The site on this target, a bacterial TNase-like domain-containing protein, posed a mixed chemical problem. Its helices displayed nonpolar side chains right beside lysines, and an adjoining loop offered polar backbone groups. A binder had to cover greasy surface without stripping water from charges and leaving them unpaired.

Target sequence: MLLELLLVISVIDGDTVKVLDKNNKQITVRLASIDAPERKQPFGTKSKRMLANLIGNKRVDLDCPKKDRYQRQICTITLNGVDINLKMVAKGGAWVYRQYYSGVNYIAVENFAKKNKIGLWHTSEYAAVPPWKWRKNKKNR

Starting nanobody (VHH): EVQLVESGGGVVQPGGSLRLSCVASRIDVFFYYWAWYRQTPGNQRDWLATITYTGGEAYADSVKGRFTVSRDNAKNTVYLQMNSLRPEDTALYYCRDGAFDYWGQGTLVTVSS

Predicted starting complex, target first:
């Protein structure tokens, strides 16, 4: 039998995982187009748990057109034909990272999640500070 | 509230065909991923097929070449065309929105041997 899928061996947070490649080397993967709450940010643990429930210990398909400066693969993760990056937005586990995303369907999904108070959109406390702003505020301390 | 309503199930002889429909309300079929699942008593729901936002299609090995997923955005409807049906295809068939995980009530397909 032939396996083209890579095993997710750990979920670091709501937009970062580690997978094993074909040579059993660990690769750090950053989910493209989305930005999840930081570990210490409100909803951060819940966001991580959501991603772990979706793909933890599962074999997934990765589309990784580039690496960032930290040698993380920037990927879209697919399971059973469904975009998991998008699903994290749909379940209110992450923001669309609009600085780096110019499409339409992630935005439509995020707006639907906001309107229906899904996940992090359930309370204004979770939604008050997006992760890119949270990271900037920590630097200024 | 989002509703998904499956239809088109029924009784068919082996080798026959059925087309299932899933009509969505209060959610726009165009922007999302849509999947079909089936379930036999006592078992988990099995993924069968997905149609993506851009029209891409993915299939489970058990149904490749026999089943085709499609959609009609004007009718806000997703379809599953099932050909060369076998007794083991007997199940309750569900459509599912792949983003928000809304489910339909299911439509029963019986392939009698």
């Amino acid at each position: 039998m032939l396996l083209e899928l890579l095993l997710v061996i750990s979920v670091i947070d709501g937009d970062t995982v580690k997978v094993l490649d074909k040579n059993n080397k660990q690769i750090t993967v950053r989910l493209a187009s989305i930005d999840a709450p930081e570990r210490k940010q409100p909803f951060g643990t819940k966001s991580k748990r959501m991603l772990a429930n979706l793909i933890g210990n599962k074999r997934v398909d990765l589309d990784c057109p580039k690496k960032d400066r930290y040698q993380r693969q920037i990927c879209t993760i697919t399971l059973n034909g469904v975009d998991i990056n998008l699903k994290m937005v749909a379940k209110g586990g992450a923001w669309v990272y609009r600085q780096y995303y110019s499409g339409v369907n992630y935005i439509a999904v995020e707006n639907f999640a906001k309107k229906n108070k899904i996940g992090l959109w359930h309370t204004s406390e979770y939604a008050a500070v997006p992760p890119w702003k949270w990271r900037k505020n920590k630097k200024n301390r | 509230e989002v509703q998904l309503v499956e239809s088109g199930g029924g009784v068919v002889q082996p080798g026959g065909s059925l087309r299932l429909s899933c009509v969505a309300s209060r959610i726009d079929v165009f922007f999302y991923y849509w999947a079909w699942y089936r379930q036999t008593p006592g078992n988990q729901r099995d993924w069968l097929a997905t149609i993506t936002y851009t029209g891409g299609e993915a299939y489970a090995d058990s149904v490749k070449g026999r089943f085709t997923v499609s959609r009609d955005n004007a009718k806000n409807t997703v379809y599953l065309q099932m050909n060369s049906l076998r007794p083991e295809d007997t199940a309750l068939y569900y459509c599912r929105d792949g983003a928000f995980d809304y489910w339909g009530q299911g439509t029963l397909v019986t392939v009698s041997s």

All structures and binding effects here were computed, so none should be taken as a laboratory result. Residues are numbered sequentially along each chain, not by an antibody scheme. Every swap was in the binder, and each variant was compared with its parent, the best design up to that point.

## Variant 1: F31S/Y32F/A99S/D101P

Predicted affinity fell sharply with F31S/Y32F/A99S/D101P. In the parent's CDR1, Phe31 lay against target Val104, Asn105 and Ala108, and Tyr32 against Val109. In CDR3, Ala99 made only glancing contact, while Asp101 formed salt bridges with target Lys87 and Lys91. The variant could not be placed reliably, so the lost ring at 31 and lost charge at 101 were only plausible causes.

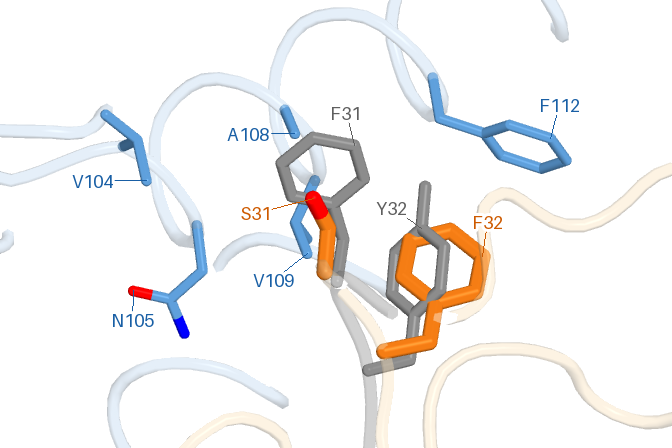
Y32F and F31S, laid onto the parent's pose near target Val104, Asn105, Ala108 and Val109, with old side chains gray, new ones orange and target residues blue. Dashes in these pictures mark polar contacts in a single prediction; the text goes by what most predictions agree on, which may be fewer bonds.

## Variant 2: F31Y/Y32I/R96S/G98I

F31Y/Y32I/R96S/G98I also brought a large fall in predicted affinity. Binder Arg96 had sat near the like charge of target Lys87, which hydrogen-bonded to the backbone of binder Gly98. Any relief from removing the arginine may have been outweighed by a branched residue at 98 or the altered CDR1 packing, but no dependable pose emerged to settle it.

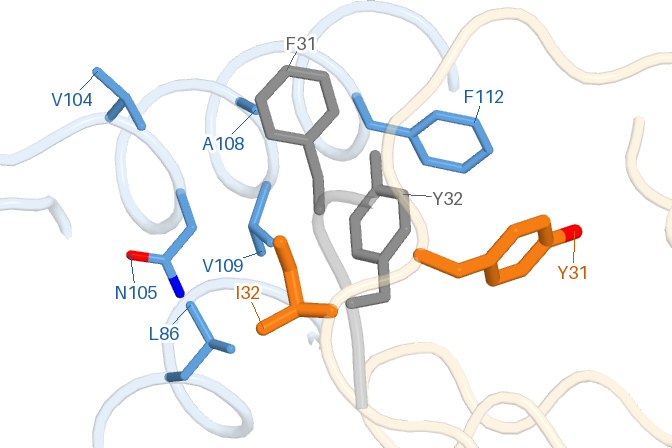
F31Y and Y32I on the parent's pose, with target Val104, Asn105, Ala108 and Val109.

## Variant 3: Y32E/Y33F/T50R/Y53H

With Y32E/Y33F/T50R/Y53H, predicted affinity dropped steeply. The parent's Tyr33 rested on target Val82, Asp83 and Leu86. In CDR2, Thr50 hydrogen-bonded to the backbone of target Asn80, and Tyr53 met target Asn105. The new binding geometry was uncertain, though a long arginine might have crowded the loop, and glutamate at 32 seemed a poor partner for target Val109.

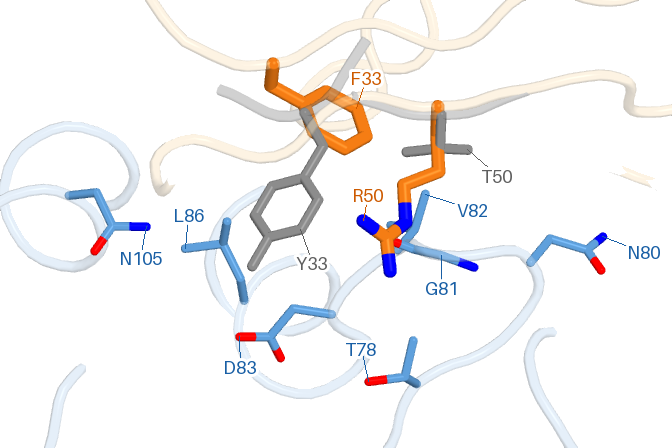
Y33F and T50R on the parent's pose, beside target Asn80, Gly81, Val82 and Asp83.

## Variant 4: R26L/D101S

R26L/D101S lowered predicted affinity greatly. Binder Arg26, in CDR1, had only grazed target Phe112, whereas Asp101 had paired with target Lys87 and Lys91. Neutral serine cannot form salt bridges, which made it the likelier cause, although the swaps were not separated and the variant had no trustworthy pose.

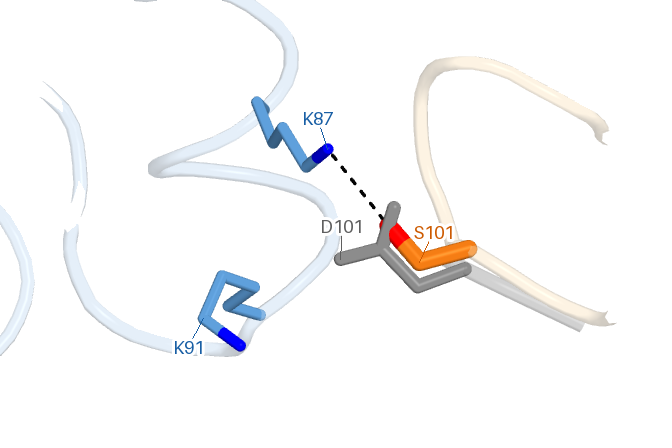
D101S with target Lys87 and Lys91.

## Variant 5: G56R

G56R left predicted affinity about level, and the parent was kept. Neither glycine nor arginine at this CDR2 position held a steady contact with the target, which probably explained why added bulk and charge were tolerated.

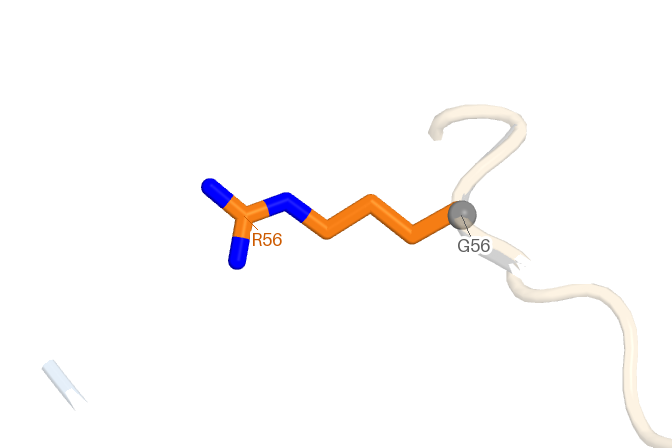
G56R, with no target residue near enough to draw.

## Variant 6: F31G/Y33N/F100Y/Y102K

Predicted affinity fell far below the parent's for F31G/Y33N/F100Y/Y102K. Binder Phe100, in CDR3, had nestled among target Ala90, Val109, Phe112 and Ile118, and binder Tyr102 had leaned on Phe112. The swaps removed rings at 31, 33 and 102 and added a hydroxyl to a ring in nonpolar surroundings. Any of these could have hurt, and the complex was too uncertain to interpret.

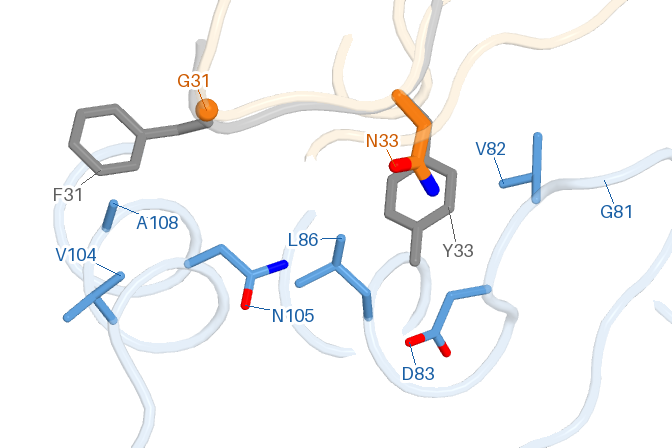
Y33N and F31G on the parent's pose, near target Val82, Asp83, Leu86, Val104 and Asn105.

## Variant 7: T52L/F100V

T52L/F100V sent predicted affinity down sharply. Binder Thr52, in CDR2, had merely brushed target Gly81, while Phe100 had covered the hydrophobic patch. Valine is nonpolar too, but was probably too short to span the same surface. That remained an inference, given the accompanying swap and the lack of a reliable pose.

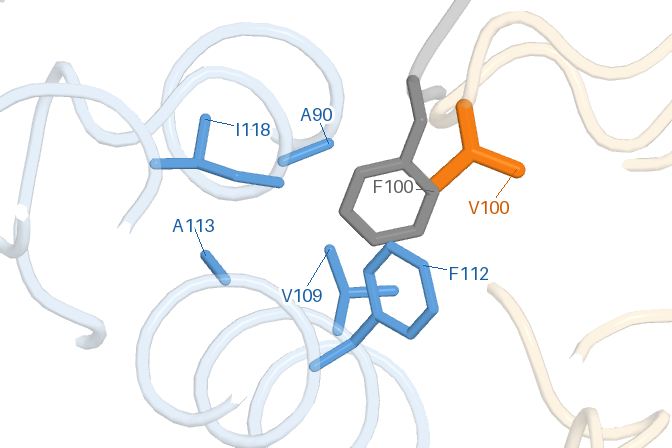
F100V among target Ala90, Val109, Phe112 and Ile118.

## Variant 8: Y33M/A99Q/F100I/D101Q

A steep fall in predicted affinity followed Y33M/A99Q/F100I/D101Q. The binder gave up the rings that had met target Val82 and Phe112, along with the charge facing Lys87 and Lys91. Keeping general greasiness or polarity may not have replaced shape and charge, but the variant found no convincing placement.

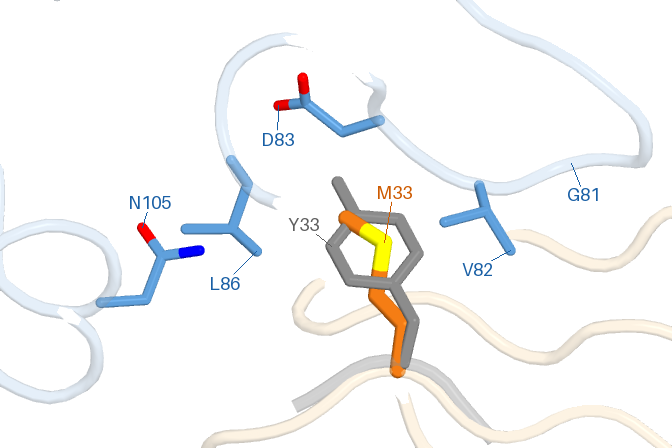
Y33M on the parent's pose, with target Gly81, Val82, Asp83 and Leu86.

## Variant 9: A58S/G98E

Predicted affinity hardly moved with A58S/G98E, so neither swap was carried forward from here. Binder Glu98 kept the backbone hydrogen bond to target Lys87, added a salt bridge to it and lay against Val82. Ser58 in CDR2 skimmed target Gly81, as alanine had. The contacts looked favorable and did not explain the flat result.

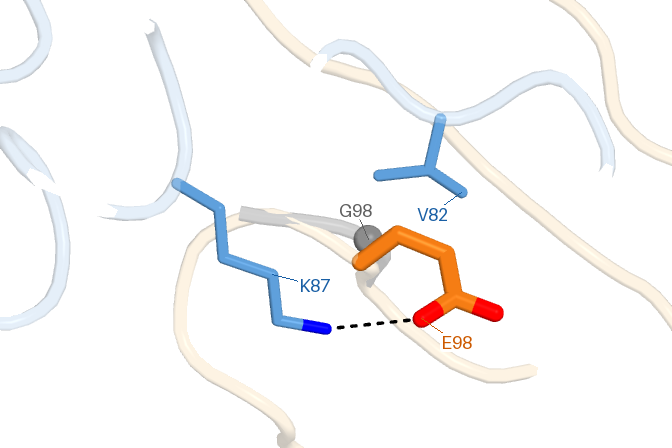
G98E beside target Val82 and Lys87.

## Variant 10: Y53R/G98S/A99R/F100D

Y53R/G98S/A99R/F100D cut predicted affinity heavily. No firm pose was obtained, but in the parent's geometry binder Asp100 would have faced the nonpolar patch, and Arg99 would have approached target Lys87 and Lys91. Both seemed costly, and the binder also lost the Tyr53 ring that had met target Asn105.

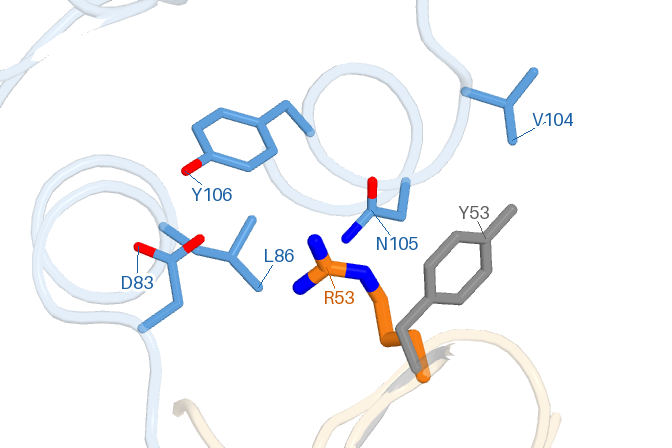
Y53R on the parent's pose, near target Asp83, Val104, Asn105 and Tyr106.

## Variant 11: F31L/Y53N/A58V/F100K

For F31L/Y53N/A58V/F100K, predicted affinity again fell a long way. Binder Phe31 and Tyr53 had both contacted target Asn105, and both became smaller. Lysine at 100 would have brought a charge to the patch around target Val109 and Ile118, presumably at a desolvation cost, though the pose was too doubtful to confirm it.

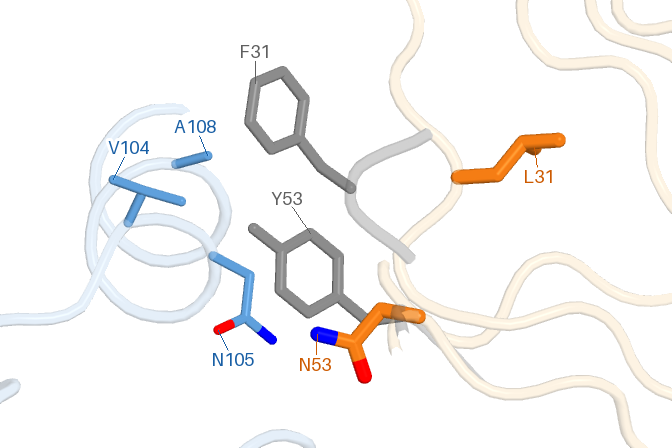
Y53N and F31L on the parent's pose, with target Val104, Asn105 and Ala108.

## Variant 12: Y32L

Predicted affinity rose with Y32L, and this variant became the parent. Binder Leu32 touched target Val109 only lightly, where tyrosine had rested against it, but binder Tyr53 gained a hydrogen bond to target Asn105. The smaller side chain may have let neighboring loops settle better. Earlier replacements at 32 had all come with other swaps, which obscured their own effects.

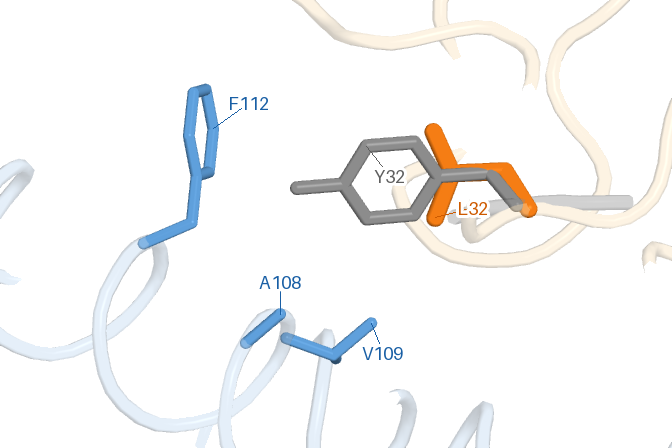
Y32L near target Ala108, Val109 and Phe112.

## Variant 13: V29I/G98E

V29I/G98E raised predicted affinity, and both swaps were kept. In CDR1, Ile29 just reached target Phe112, whereas valine had made no steady contact. Binder Glu98 again met target Val82 and paired with Lys87. Elsewhere, binder Asp101 settled against target Lys91, while binder Phe31 left Asn105 and framework Trp47 lost its hydrogen bond to the target's Asn80 backbone. Since G98E had brought no gain alongside A58S, the rise could have depended on Ile29, the Leu32 background or the combination.

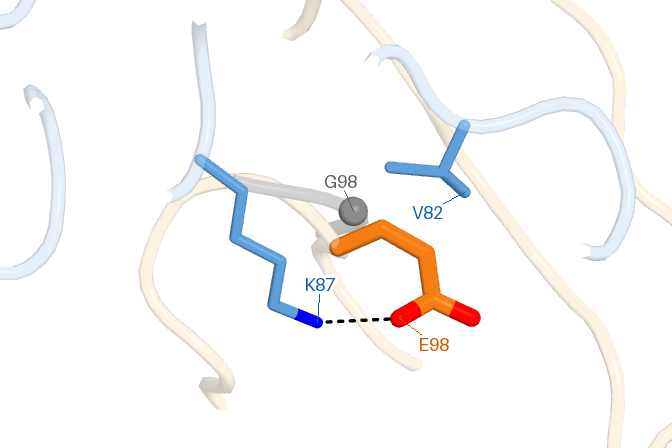
G98E with target Val82 and Lys87.

## Variant 14: Y33L/T52K

Y33L/T52K produced a large drop in predicted affinity. Binder Leu33 held on to target Val82 and Leu86 but lost tyrosine's contacts with Gly81 and Asp83. Lys52, like threonine, stayed at the fringe of target Gly81. The hydrogen bond from binder Tyr53 to target Asn105 also disappeared, as did the packing of binder Asp101 against Lys91. Leucine probably covered the loop less well than a flat ring, although the new lysine may have contributed.

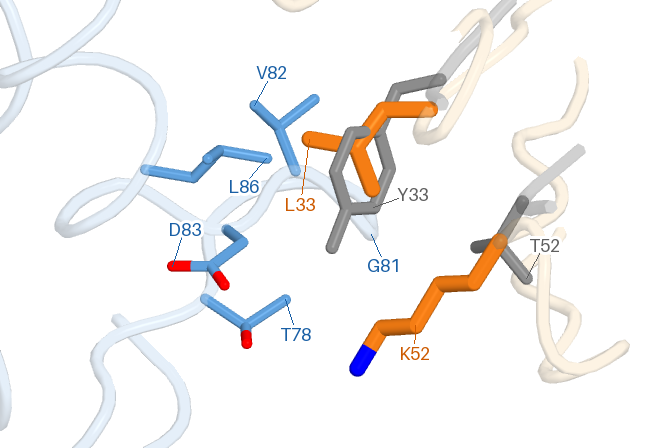
Y33L and T52K near target Gly81, Val82, Asp83 and Leu86.

## Variant 15: D28E/F31I/G56R/A99L

With D28E/F31I/G56R/A99L, predicted affinity rose, giving a new parent. In CDR1, Asp28 had lacked a steady partner, but Glu28, one methylene longer, lay against target Phe112 and formed a salt bridge with Lys115. Binder Leu99 turned alanine's glancing contact into packing against target Leu86 and Lys87. Binder Ile29 also gained target Val109, while Tyr33 lost target Leu86 and Asp101 stopped packing against target Lys91.

Positions 31 and 56 had no steady contact before or after, and G56R alone had been neutral. Glu28 and Leu99 were therefore the likeliest contributors, though neither was tested alone.

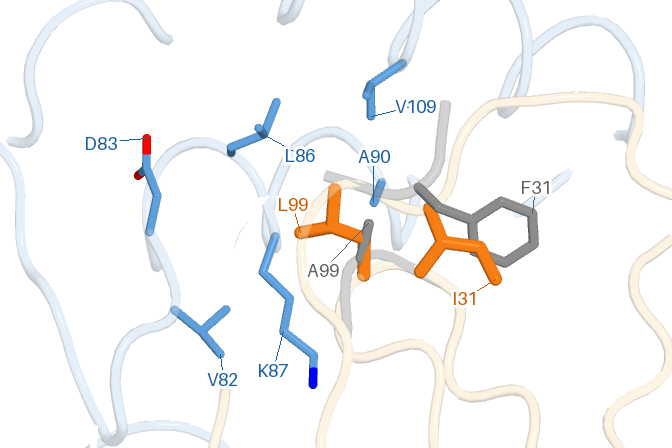
A99L and F31I with target Leu86, Lys87, Ala90 and Val109.

## Variant 16: Y33H/D101E

Predicted affinity fell steeply with Y33H/D101E. Binder His33 kept target Val82 and Asp83 and hydrogen-bonded to the Asp83 backbone, but lost Gly81. Glu101 preserved the salt bridges to target Lys87 and Lys91. Farther away, binder Ile29 came off target Val109 and Phe112, and Leu32 off target Asn105, while binder Ile27 and Tyr53 picked up packing on Phe112 and Asn105, respectively. A shifted CDR1 may have been responsible, but the contacts did not fully explain so large a fall.

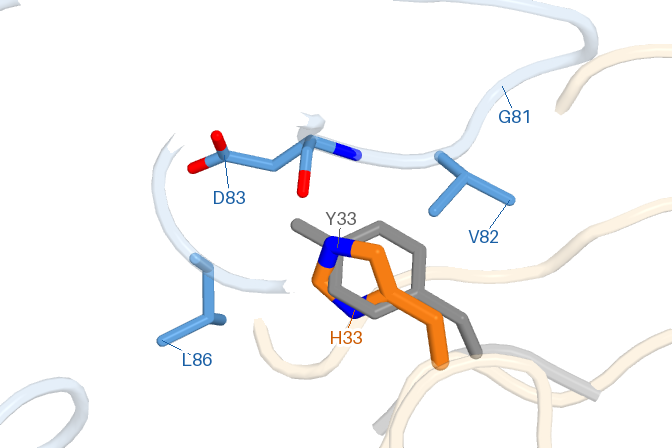
Y33H beside target Gly81, Val82, Asp83 and Leu86.

## Variant 17: D101L

D101L lowered predicted affinity. Binder Leu101 only grazed target Lys87 and Lys91, where aspartate had formed salt bridges, and new packing between binder Leu99 and target Ala90 evidently did not compensate. As a lone swap, this gave the cleanest evidence for the value of Asp101.

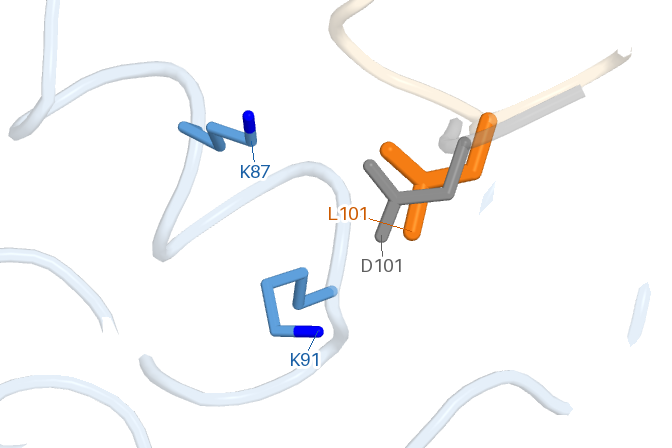
D101L with target Lys87 and Lys91.

## What the predictions favored

The best design was variant 15, which carried D28E/V29I/F31I/Y32L/G56R/G98E/A99L. Its predicted affinity was far above that of the start, and its interface was modelled with confidence.

Final sequence: EVQLVESGGGVVQPGGSLRLSCVASRIEIFILYWAWYRQTPGNQRDWLATITYTGREAYADSVKGRFTVSRDNAKNTVYLQMNSLRPEDTALYYCRDELFDYWGQGTLVTVSS

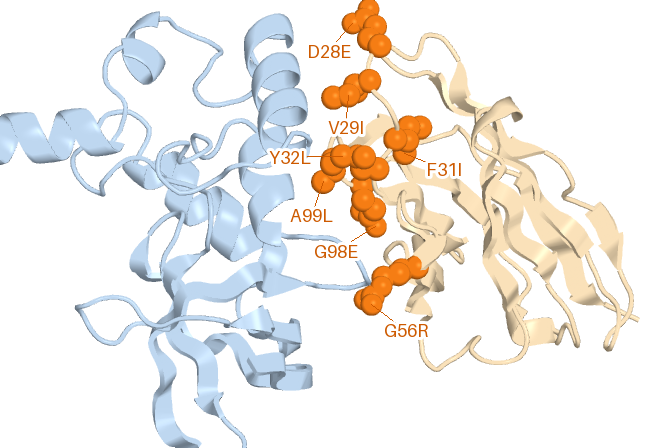
The final complex, with the target pale blue, the binder pale orange and side chains that differ from the start as orange spheres.

The predictions favored a nonpolar center bordered by acids. On the binder, Phe100 covered the target's Ala90, Val109, Phe112 and Ile118 patch, supported by aliphatic side chains at binder positions 29 and 99, with leucine preferred over tyrosine at 32. Around them, Glu28 paired with target Lys115, Glu98 with target Lys87, and Asp101 with target Lys87 and Lys91. Binder Tyr33, Trp47 and Thr50 held the target's Asn80 to Asp83 loop, and Tyr53 hydrogen-bonded to target Asn105.

The models argued against removing the charge at 101, and even glutamate there appeared only in a variant that fared much worse. They also favored leaving Phe100 and Tyr33 alone: every variant that replaced either lost much predicted affinity, although always alongside other swaps.